Engineer: The target is Transcription activator GCR1-like domain-containing protein, from Chaetomiaceae: MTVAQQGPPQIRFPRTLRTVGDLYRLWRHGFAMMPSIDELEKRWGSRWRLRDERQLFSMRKVVIDEVVRLACARGWPEEDAVHELEKRRAEGGNLSLNALAKQLKAAQKS

The starting nanobody, numbered sequentially like the target, is: EVQLVESGGGLVQPGGSLRLSCAASDYDFSELTMGWYRQAPGKGREFVAAITPRGYPNYADSVKGRFTISRDNSKNTVYLQMNSLRAEDTAVYYCAARPVAYPDRLYWGQGTQVTVSS

Computed backbone of the complex, before any changes:
Amino acid sequence: MTVAQQGPPQIRFPRTLRTVGDLYRLWRHGFAMMPSIDELEKRWGSRWRLRDERQLFSMRKVVIDEVVRLACARGWPEEDAVHELEKRRAEGGNLSLNALAKQLKAAQKS
Amino acid sequence: EVQLVESGGGLVQPGGSLRLSCAASDYDFSELTMGWYRQAPGKGREFVAAITPRGYPNYADSVKGRFTISRDNSKNTVYLQMNSLRAEDTAVYYCAARPVAYPDRLYWGQGTQVTVSS
């Protein structure tokens, strides 16, 4: 039986993740019983993403893309960029991940 | 179809330890992410710990440093070592399995009761 012949999984994006660190862990390594986002993207592309979570996924990806951009721009390991971005989230008034993503998108336009 | 059988629950004093076991059958154990969830009376089922086929563990914040998940692939068994138990750890503990190849499939055991009381 081949695994590749089954339809895309229906996996809800976890809504309880509150920090950049927890989001990064999910993205690269998985969280709880959920596989990493990287693995899901590799196996299924966008087809595993629930339709009613397209905006949620997009906003979380903004945060991850900034981790990558910051690490590259500073010559840091990604974990250091995670810590730097988490400081901004916490010190900026304990922002939600959505609010952080909105700030990051606004900064890209300036 | 994955079959899961838990054991090792019981009554324990606060500060005590228990070790839960879960034997898996009817599936290639090396292809399963294994985990533990728990459910206290009147509450929803909550995540406790998981371990990938390659041995990468992750834990709920409430149990980090106190609980250790491990697996023995030669015995098709996952373990949860629970140390420094507290009254709030009282729950039915459920073994869970998720095939790596089918991440939307989640299988459950029957549960084992853990009671922490003075």

Analyst: All structures and outcomes here are computed predictions about the interface, not measurements.

Engineer: In the binder's CDR3 loop, Tyr102 touches target Gln6, Pro103 sits against target Pro9, Ile11, Pro35 and Leu40, and Leu106 grazes target Met33. Is p.Tyr102Arg+p.Pro103Ile+p.Leu106Phe a downgrade from the start?

Analyst: Yes, a predicted downgrade. No reliable pose emerges, and the three edits' effects cannot be separated.

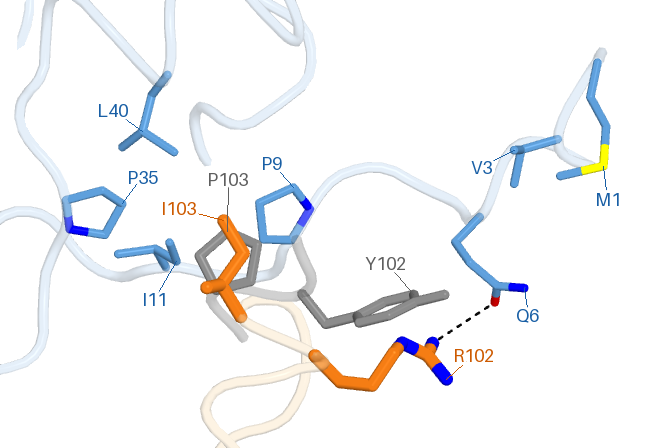
Edits p.Pro103Ile+p.Tyr102Arg, old side chains gray and new orange, with target Gln6, Pro9, Ile11, Pro35 and Leu40 blue. Here and below, any dashes link polar atoms that lie close in one sampled model; the text goes by what most predictions agree on, which may be fewer bonds.

Engineer: CDR3's Val100 only brushes target Glu39 and Arg43. What does p.Val100Phe do to binding?

Analyst: It strengthens predicted binding and becomes the running best. Phe100 lies against both helix residues, and its backbone hydrogen-bonds to Arg43. Nearby binder residues gain contacts with target Trp44, Gln10 and Met33, so the whole loop may settle better.

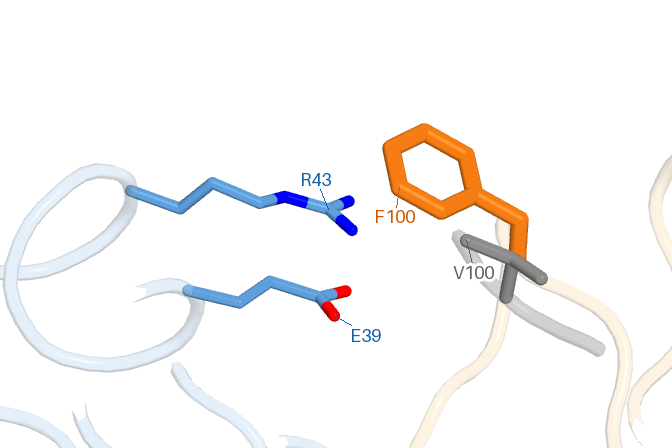
Edit p.Val100Phe with target Glu39 and Arg43.

Engineer: Binder Tyr102 now rests on target Ala4. Is p.Tyr102Arg alone going to bind worse?

Analyst: Yes, it is predicted to. Arginine finds no steady partner, and the loop loses its Trp44 contact and Gln10 hydrogen bond on the target, suggesting that it shifts.

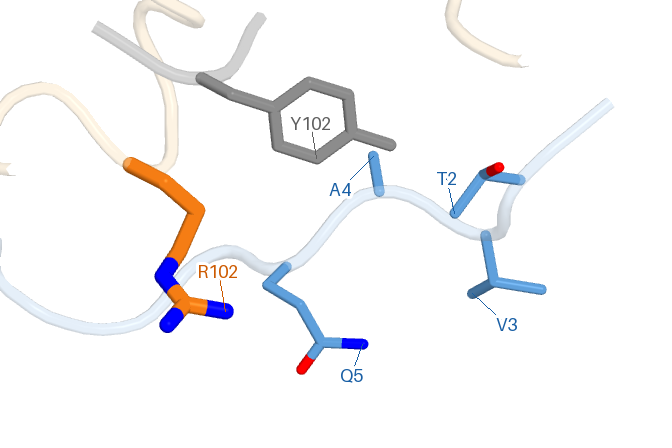
Edit p.Tyr102Arg with target Ala4 and Gln5.

Engineer: CDR2's Asn58 touches target Phe31 and hydrogen-bonds to target Ala32's backbone. In CDR3, Phe100 lies against target Glu39 and Arg43, while Arg105 has no steady contact. What happens with p.Asn58Glu+p.Phe100Asp+p.Arg105Ile?

Analyst: Predicted binding gets much weaker, with no dependable pose. Aspartate might be repelled by target Glu39, but no edit is isolated.

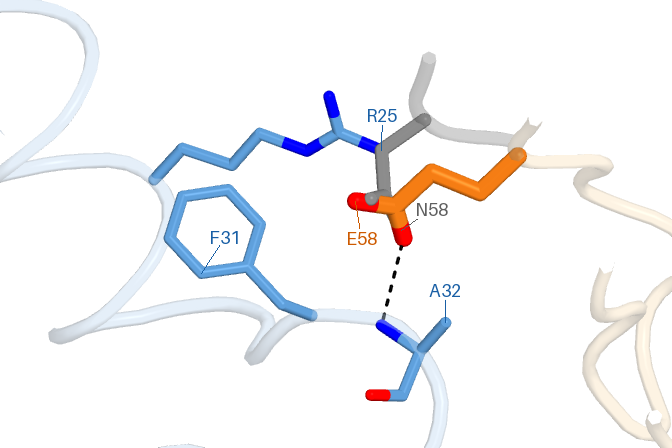
Edit p.Asn58Glu with target Arg25, Phe31 and Ala32.

Engineer: CDR1's Gly35 just reaches target Met33. Should we consider p.Gly35Ser a downgrade?

Analyst: Yes, a large predicted downgrade. The binder cannot be placed confidently. Glycine may leave room for the methionine that even a small side chain takes away.

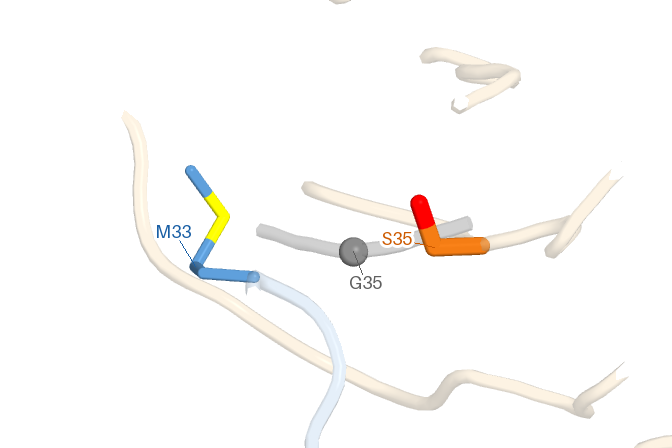
Edit p.Gly35Ser with target Met33.

Engineer: The backbone of CDR2's Pro57 hydrogen-bonds to target Arg25, and binder Tyr102 touches target Ala4. CDR3's Asp104 meets target Pro9 and Ile11 and hydrogen-bonds to target Gln10's backbone. What does p.Pro57Ala+p.Tyr102Asn+p.Asp104Leu do?

Analyst: It weakens modelled binding. Ala57 and Asn102 make no steady contact, and Leu104 keeps only target Pro9. The lost hydrogen bonds and packing may both contribute.

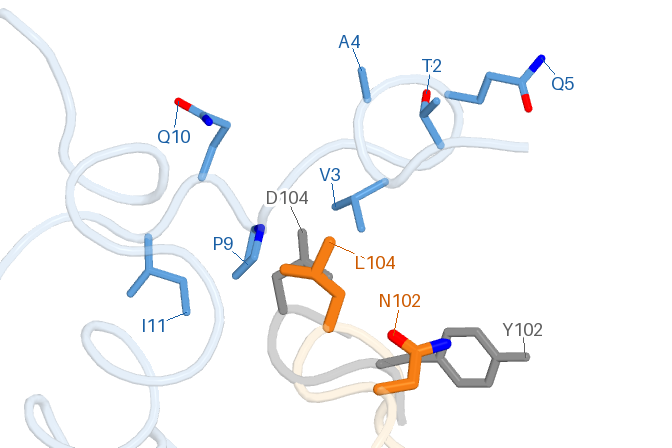
Edits p.Asp104Leu+p.Tyr102Asn with target Ala4, Pro9, Gln10 and Ile11.

Engineer: Binder Phe100 still lies against target Glu39 and Arg43. Is p.Phe100Ile going to bind worse?

Analyst: Yes, worse in the prediction, with no settled pose. Being hydrophobic seems insufficient. Like valine, isoleucine branches next to the backbone, which may suit this loop poorly.

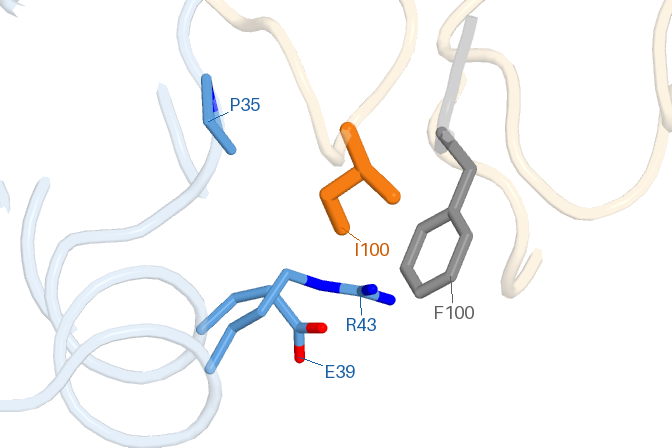
Edit p.Phe100Ile with target Pro35, Glu39 and Arg43.

Engineer: Binder Pro103 nestles against target Pro9 and Trp44. What happens if we go with p.Pro103Leu?

Analyst: Predicted binding gets weaker, and the placement is uncertain. Proline's compact ring probably both shapes CDR3 and fits this nonpolar patch.

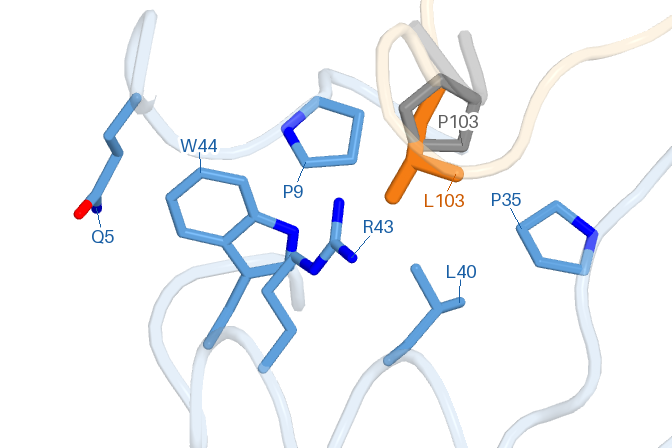
Edit p.Pro103Leu with target Pro9, Pro35, Leu40 and Trp44.

Engineer: CDR2's Thr52 grazes target His29, Asn58 holds target Phe31 and Ala32, and CDR3's Ala101 skims target Gln5 and Arg43. Is p.Thr52Leu+p.Asn58Glu+p.Ala101His a downgrade?

Analyst: Yes, a large computed downgrade, without a trustworthy pose. Both variants containing Glu58 fare badly, which casts suspicion on it without proving it responsible.

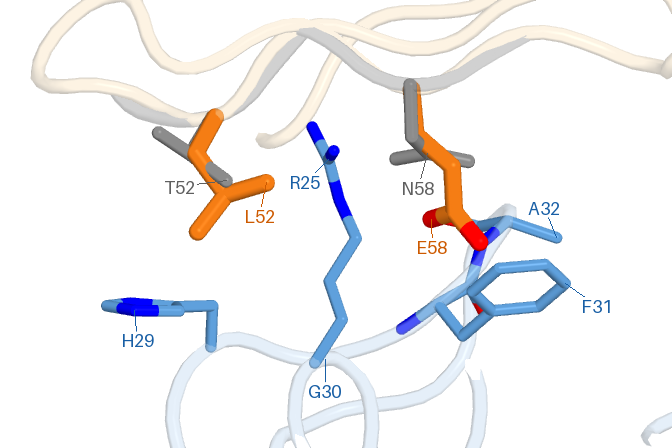
Edits p.Asn58Glu+p.Thr52Leu, laid onto the earlier design's pose, with target His29, Phe31 and Ala32.

Engineer: Binder Thr52 and Asn58 keep those contacts in the running best, and Tyr102 touches target Ala4. What does p.Thr52Asn+p.Asn58His+p.Tyr102Arg do?

Analyst: It strengthens predicted binding, and all three edits join Phe100 in the running best. Asn52 hydrogen-bonds to target His29's backbone. His58 keeps the Ala32 backbone bond while lying against target Arg25, Phe31 and Ala32, and Arg102 meets target Gln5. Binder Arg54 also gains a hydrogen bond to target Arg28's backbone, though Asp104 loses its bond to target Gln10. Since Arg102 alone is unfavorable, the CDR2 pair plausibly drives the gain, but neither edit is isolated.

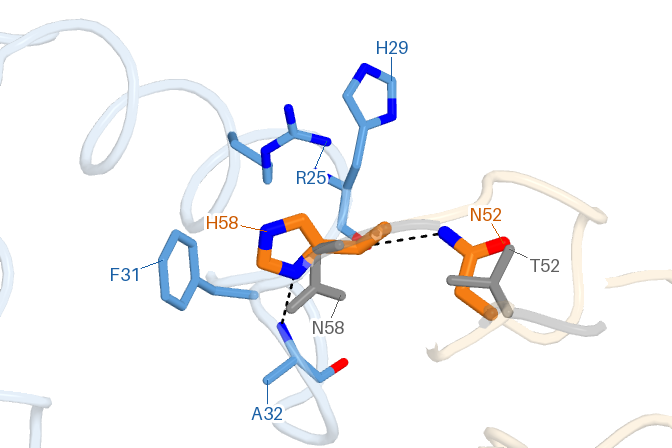
Edits p.Asn58His+p.Thr52Asn with target Arg25, His29, Phe31 and Ala32.

Engineer: Binder Asp104 now hardly reaches target Gln10. Is p.Asp104Asn going to bind worse?

Analyst: No, about equally in the prediction, so Asp104 stays. Asparagine hydrogen-bonds to Gln10's backbone without evident benefit, and the negative charge seems dispensable.

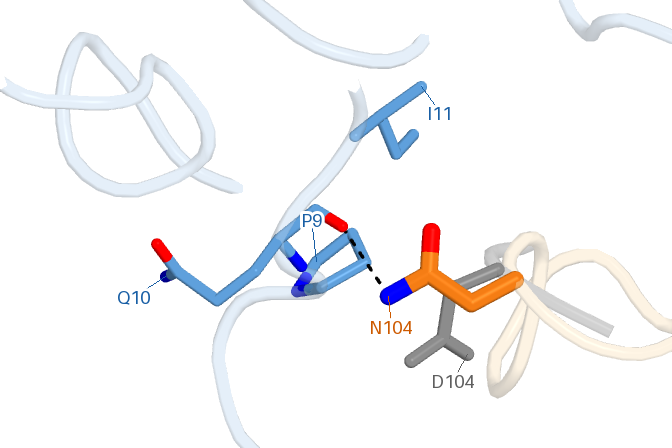
Edit p.Asp104Asn with target Pro9, Gln10 and Ile11.

Engineer: Binder Phe100 now covers target Pro35, Glu39, Leu40, Arg43 and Trp44. What happens with p.Phe100Asn?

Analyst: Predicted binding is roughly unchanged, and Phe100 stays. Asparagine only grazes Glu39 and Arg43, and binder Arg54 loses its links to target Arg28 and Glu39. The contacts do not explain this tolerance.

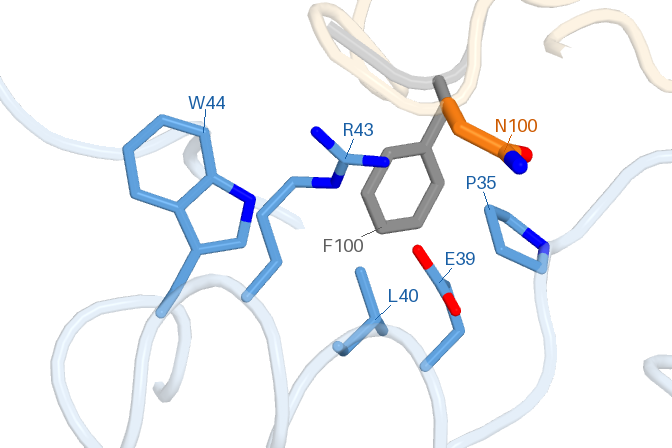
Edit p.Phe100Asn with target Pro35, Glu39, Leu40, Arg43 and Trp44.

Engineer: CDR2's Arg54 hydrogen-bonds to target Arg28's backbone and forms a salt bridge with target Glu39. What does p.Arg54Lys do?

Analyst: Nothing notable; modelled binding holds steady, and Arg54 stays. Lysine keeps just the salt bridge, suggesting the backbone bond adds little.

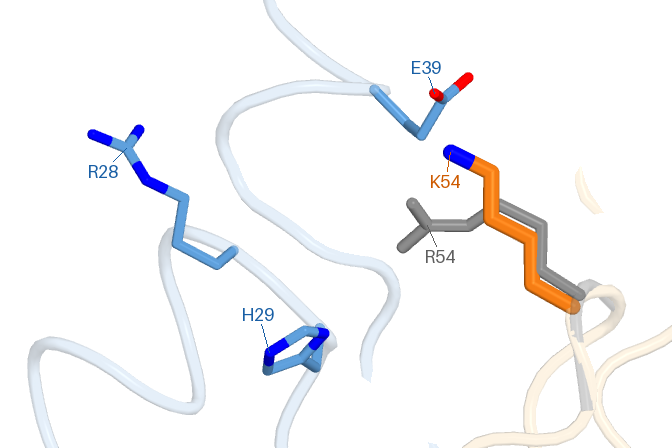
Edit p.Arg54Lys with target Arg28, His29 and Glu39.

Engineer: CDR2's Pro53 has no lasting target contact. Is p.Pro53Arg going to bind worse?

Analyst: No, it is predicted to bind better and becomes the running best. Arg53 takes over the salt bridge to target Glu39 from binder Arg54, and binder Pro103 gains contact with target Leu40. Position 53 may present the positive charge at a better angle.

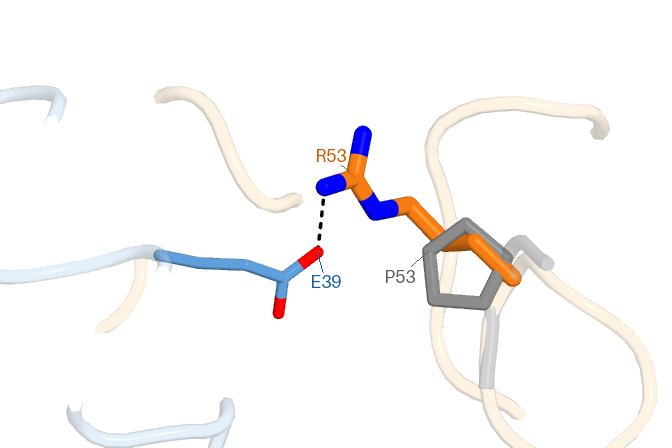
Edit p.Pro53Arg with target Glu39.

Engineer: Binder Gly35 still lightly touches target Met33. What happens if we go with p.Gly35Pro?

Analyst: Predicted binding gets far weaker, with no reliable placement. Like serine, proline may crowd the methionine, and it could also distort the binder's backbone.

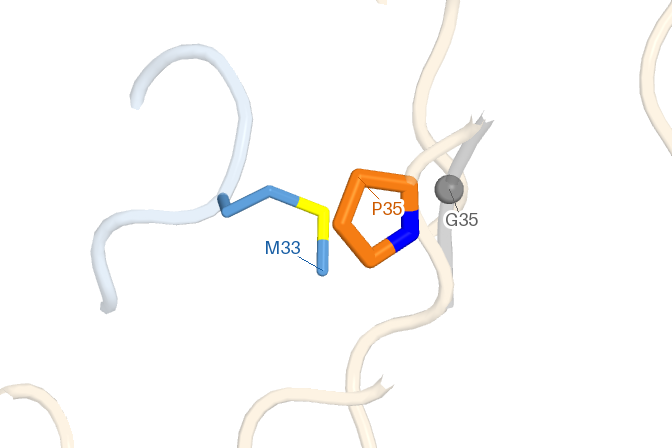
Edit p.Gly35Pro, laid onto the earlier design's pose, with target Met33.

Engineer: CDR2's Tyr56 leans on target His29. Is p.Tyr56Leu a downgrade from the running best?

Analyst: No, essentially a lateral move in the prediction, so Tyr56 stays. Leucine makes the same contact, which apparently needs no aromatic ring.

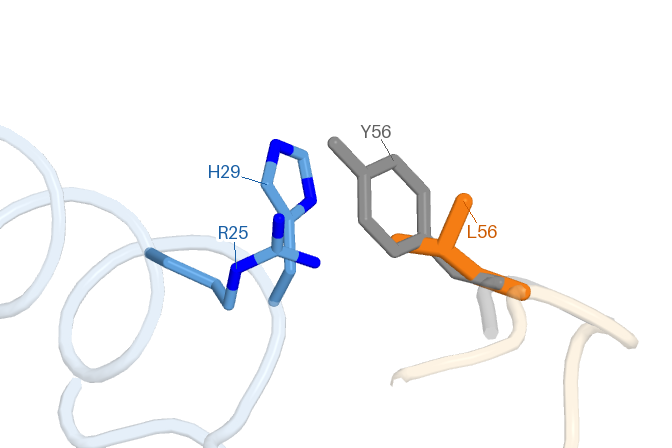
Edit p.Tyr56Leu with target Arg25 and His29.

Engineer: Binder Pro57 grazes target Arg25, and Asp104 touches target Pro9. CDR3's Arg98 lies against target Met33 and Pro35 and hydrogen-bonds to Met33's backbone. What does p.Pro57Trp+p.Arg98Met+p.Asp104Ile do?

Analyst: It greatly weakens predicted binding. Trp57 still only grazes Arg25, Met98 touches Met33 without the hydrogen bond, and Ile104 has no steady partner. Binder Pro103 loses target Pro9, Ile11 and Leu40. Target Arg43 gains a salt bridge with binder Glu31 but sits near the like-charged binder Arg53. Losing Arg98's anchor may dislodge CDR3, though the other edits could contribute.

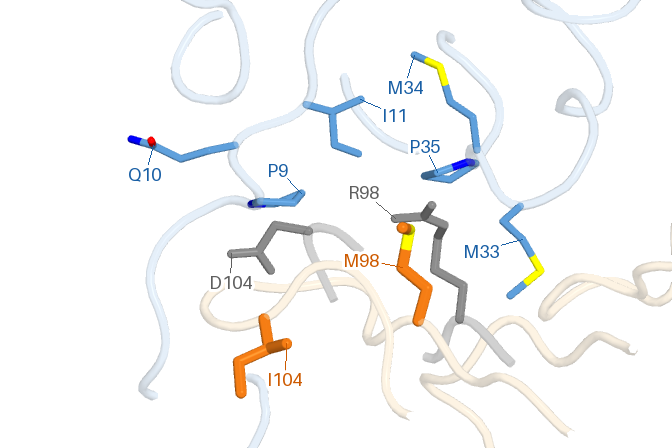
Edits p.Arg98Met+p.Asp104Ile with target Pro9, Ile11, Met33 and Pro35.

Engineer: CDR1's Asp26 makes no consistent target contact. Is p.Asp26Asn going to bind worse?

Analyst: No, it is expected to bind about equally, so Asp26 stays. Asparagine finds no partner either, as befits a position away from the interface.

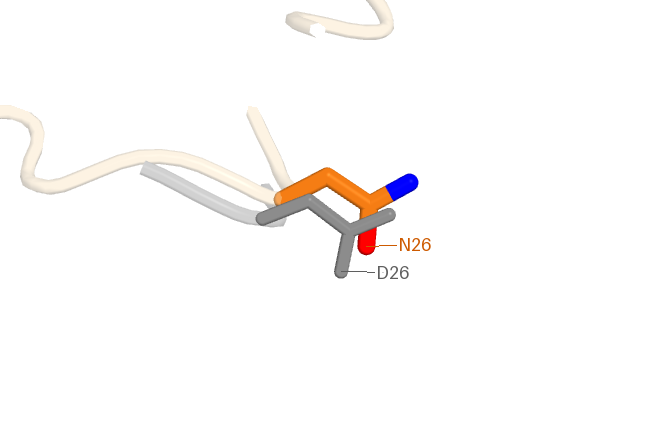
Edit p.Asp26Asn, with no target residue close enough to draw.

Engineer: Which design is best overall?

Analyst: The one carrying p.Thr52Asn+p.Pro53Arg+p.Asn58His+p.Val100Phe+p.Tyr102Arg. It is predicted to bind far better than the start, with moderate confidence in its interface: EVQLVESGGGLVQPGGSLRLSCAASDYDFSELTMGWYRQAPGKGREFVAAINRRGYPHYADSVKGRFTISRDNSKNTVYLQMNSLRAEDTAVYYCAARPFARPDRLYWGQGTQVTVSS

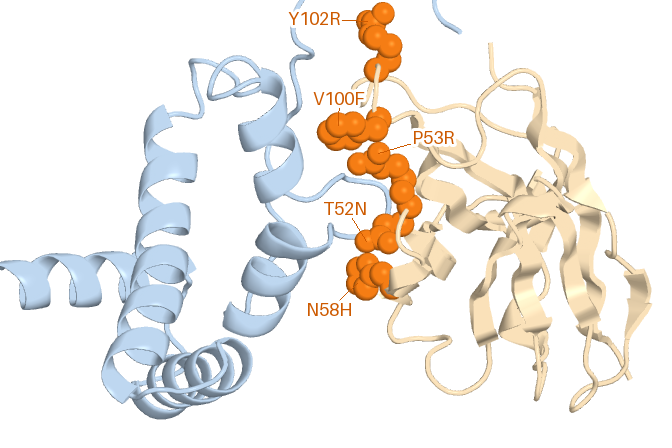
The final complex, target pale blue and binder pale orange, with side chains that differ from the start as orange spheres.

Engineer: What does this target want from a binder?

Analyst: The predictions favor a close fit around the target's Ala32 and Met33 loop. Binder Phe47 and Ala50 meet the alanine, while Thr33, Tyr37, Arg98 and Leu106 surround the methionine, with Gly35 apparently leaving it room. They also favor polar side chains that hydrogen-bond to the target's backbone, as Asn52, His58 and Arg98 do, and arginine at 53 facing target Glu39.

In CDR3, they favor proline at 103 against the nonpolar patch of target Pro9, Ile11, Pro35, Leu40 and Trp44. At binder position 100 they prefer phenylalanine to valine or isoleucine, although asparagine does about as well in a later design. Lys54, Leu56, Asn104 and Asn26 are each tolerated.

They disfavor serine or proline at binder position 35, leucine at 103, and Arg102 without the accompanying CDR2 edits. Glu58, Asp100, Met98 and hydrophobic replacements at 104 also look risky, though only on the evidence of combined edits.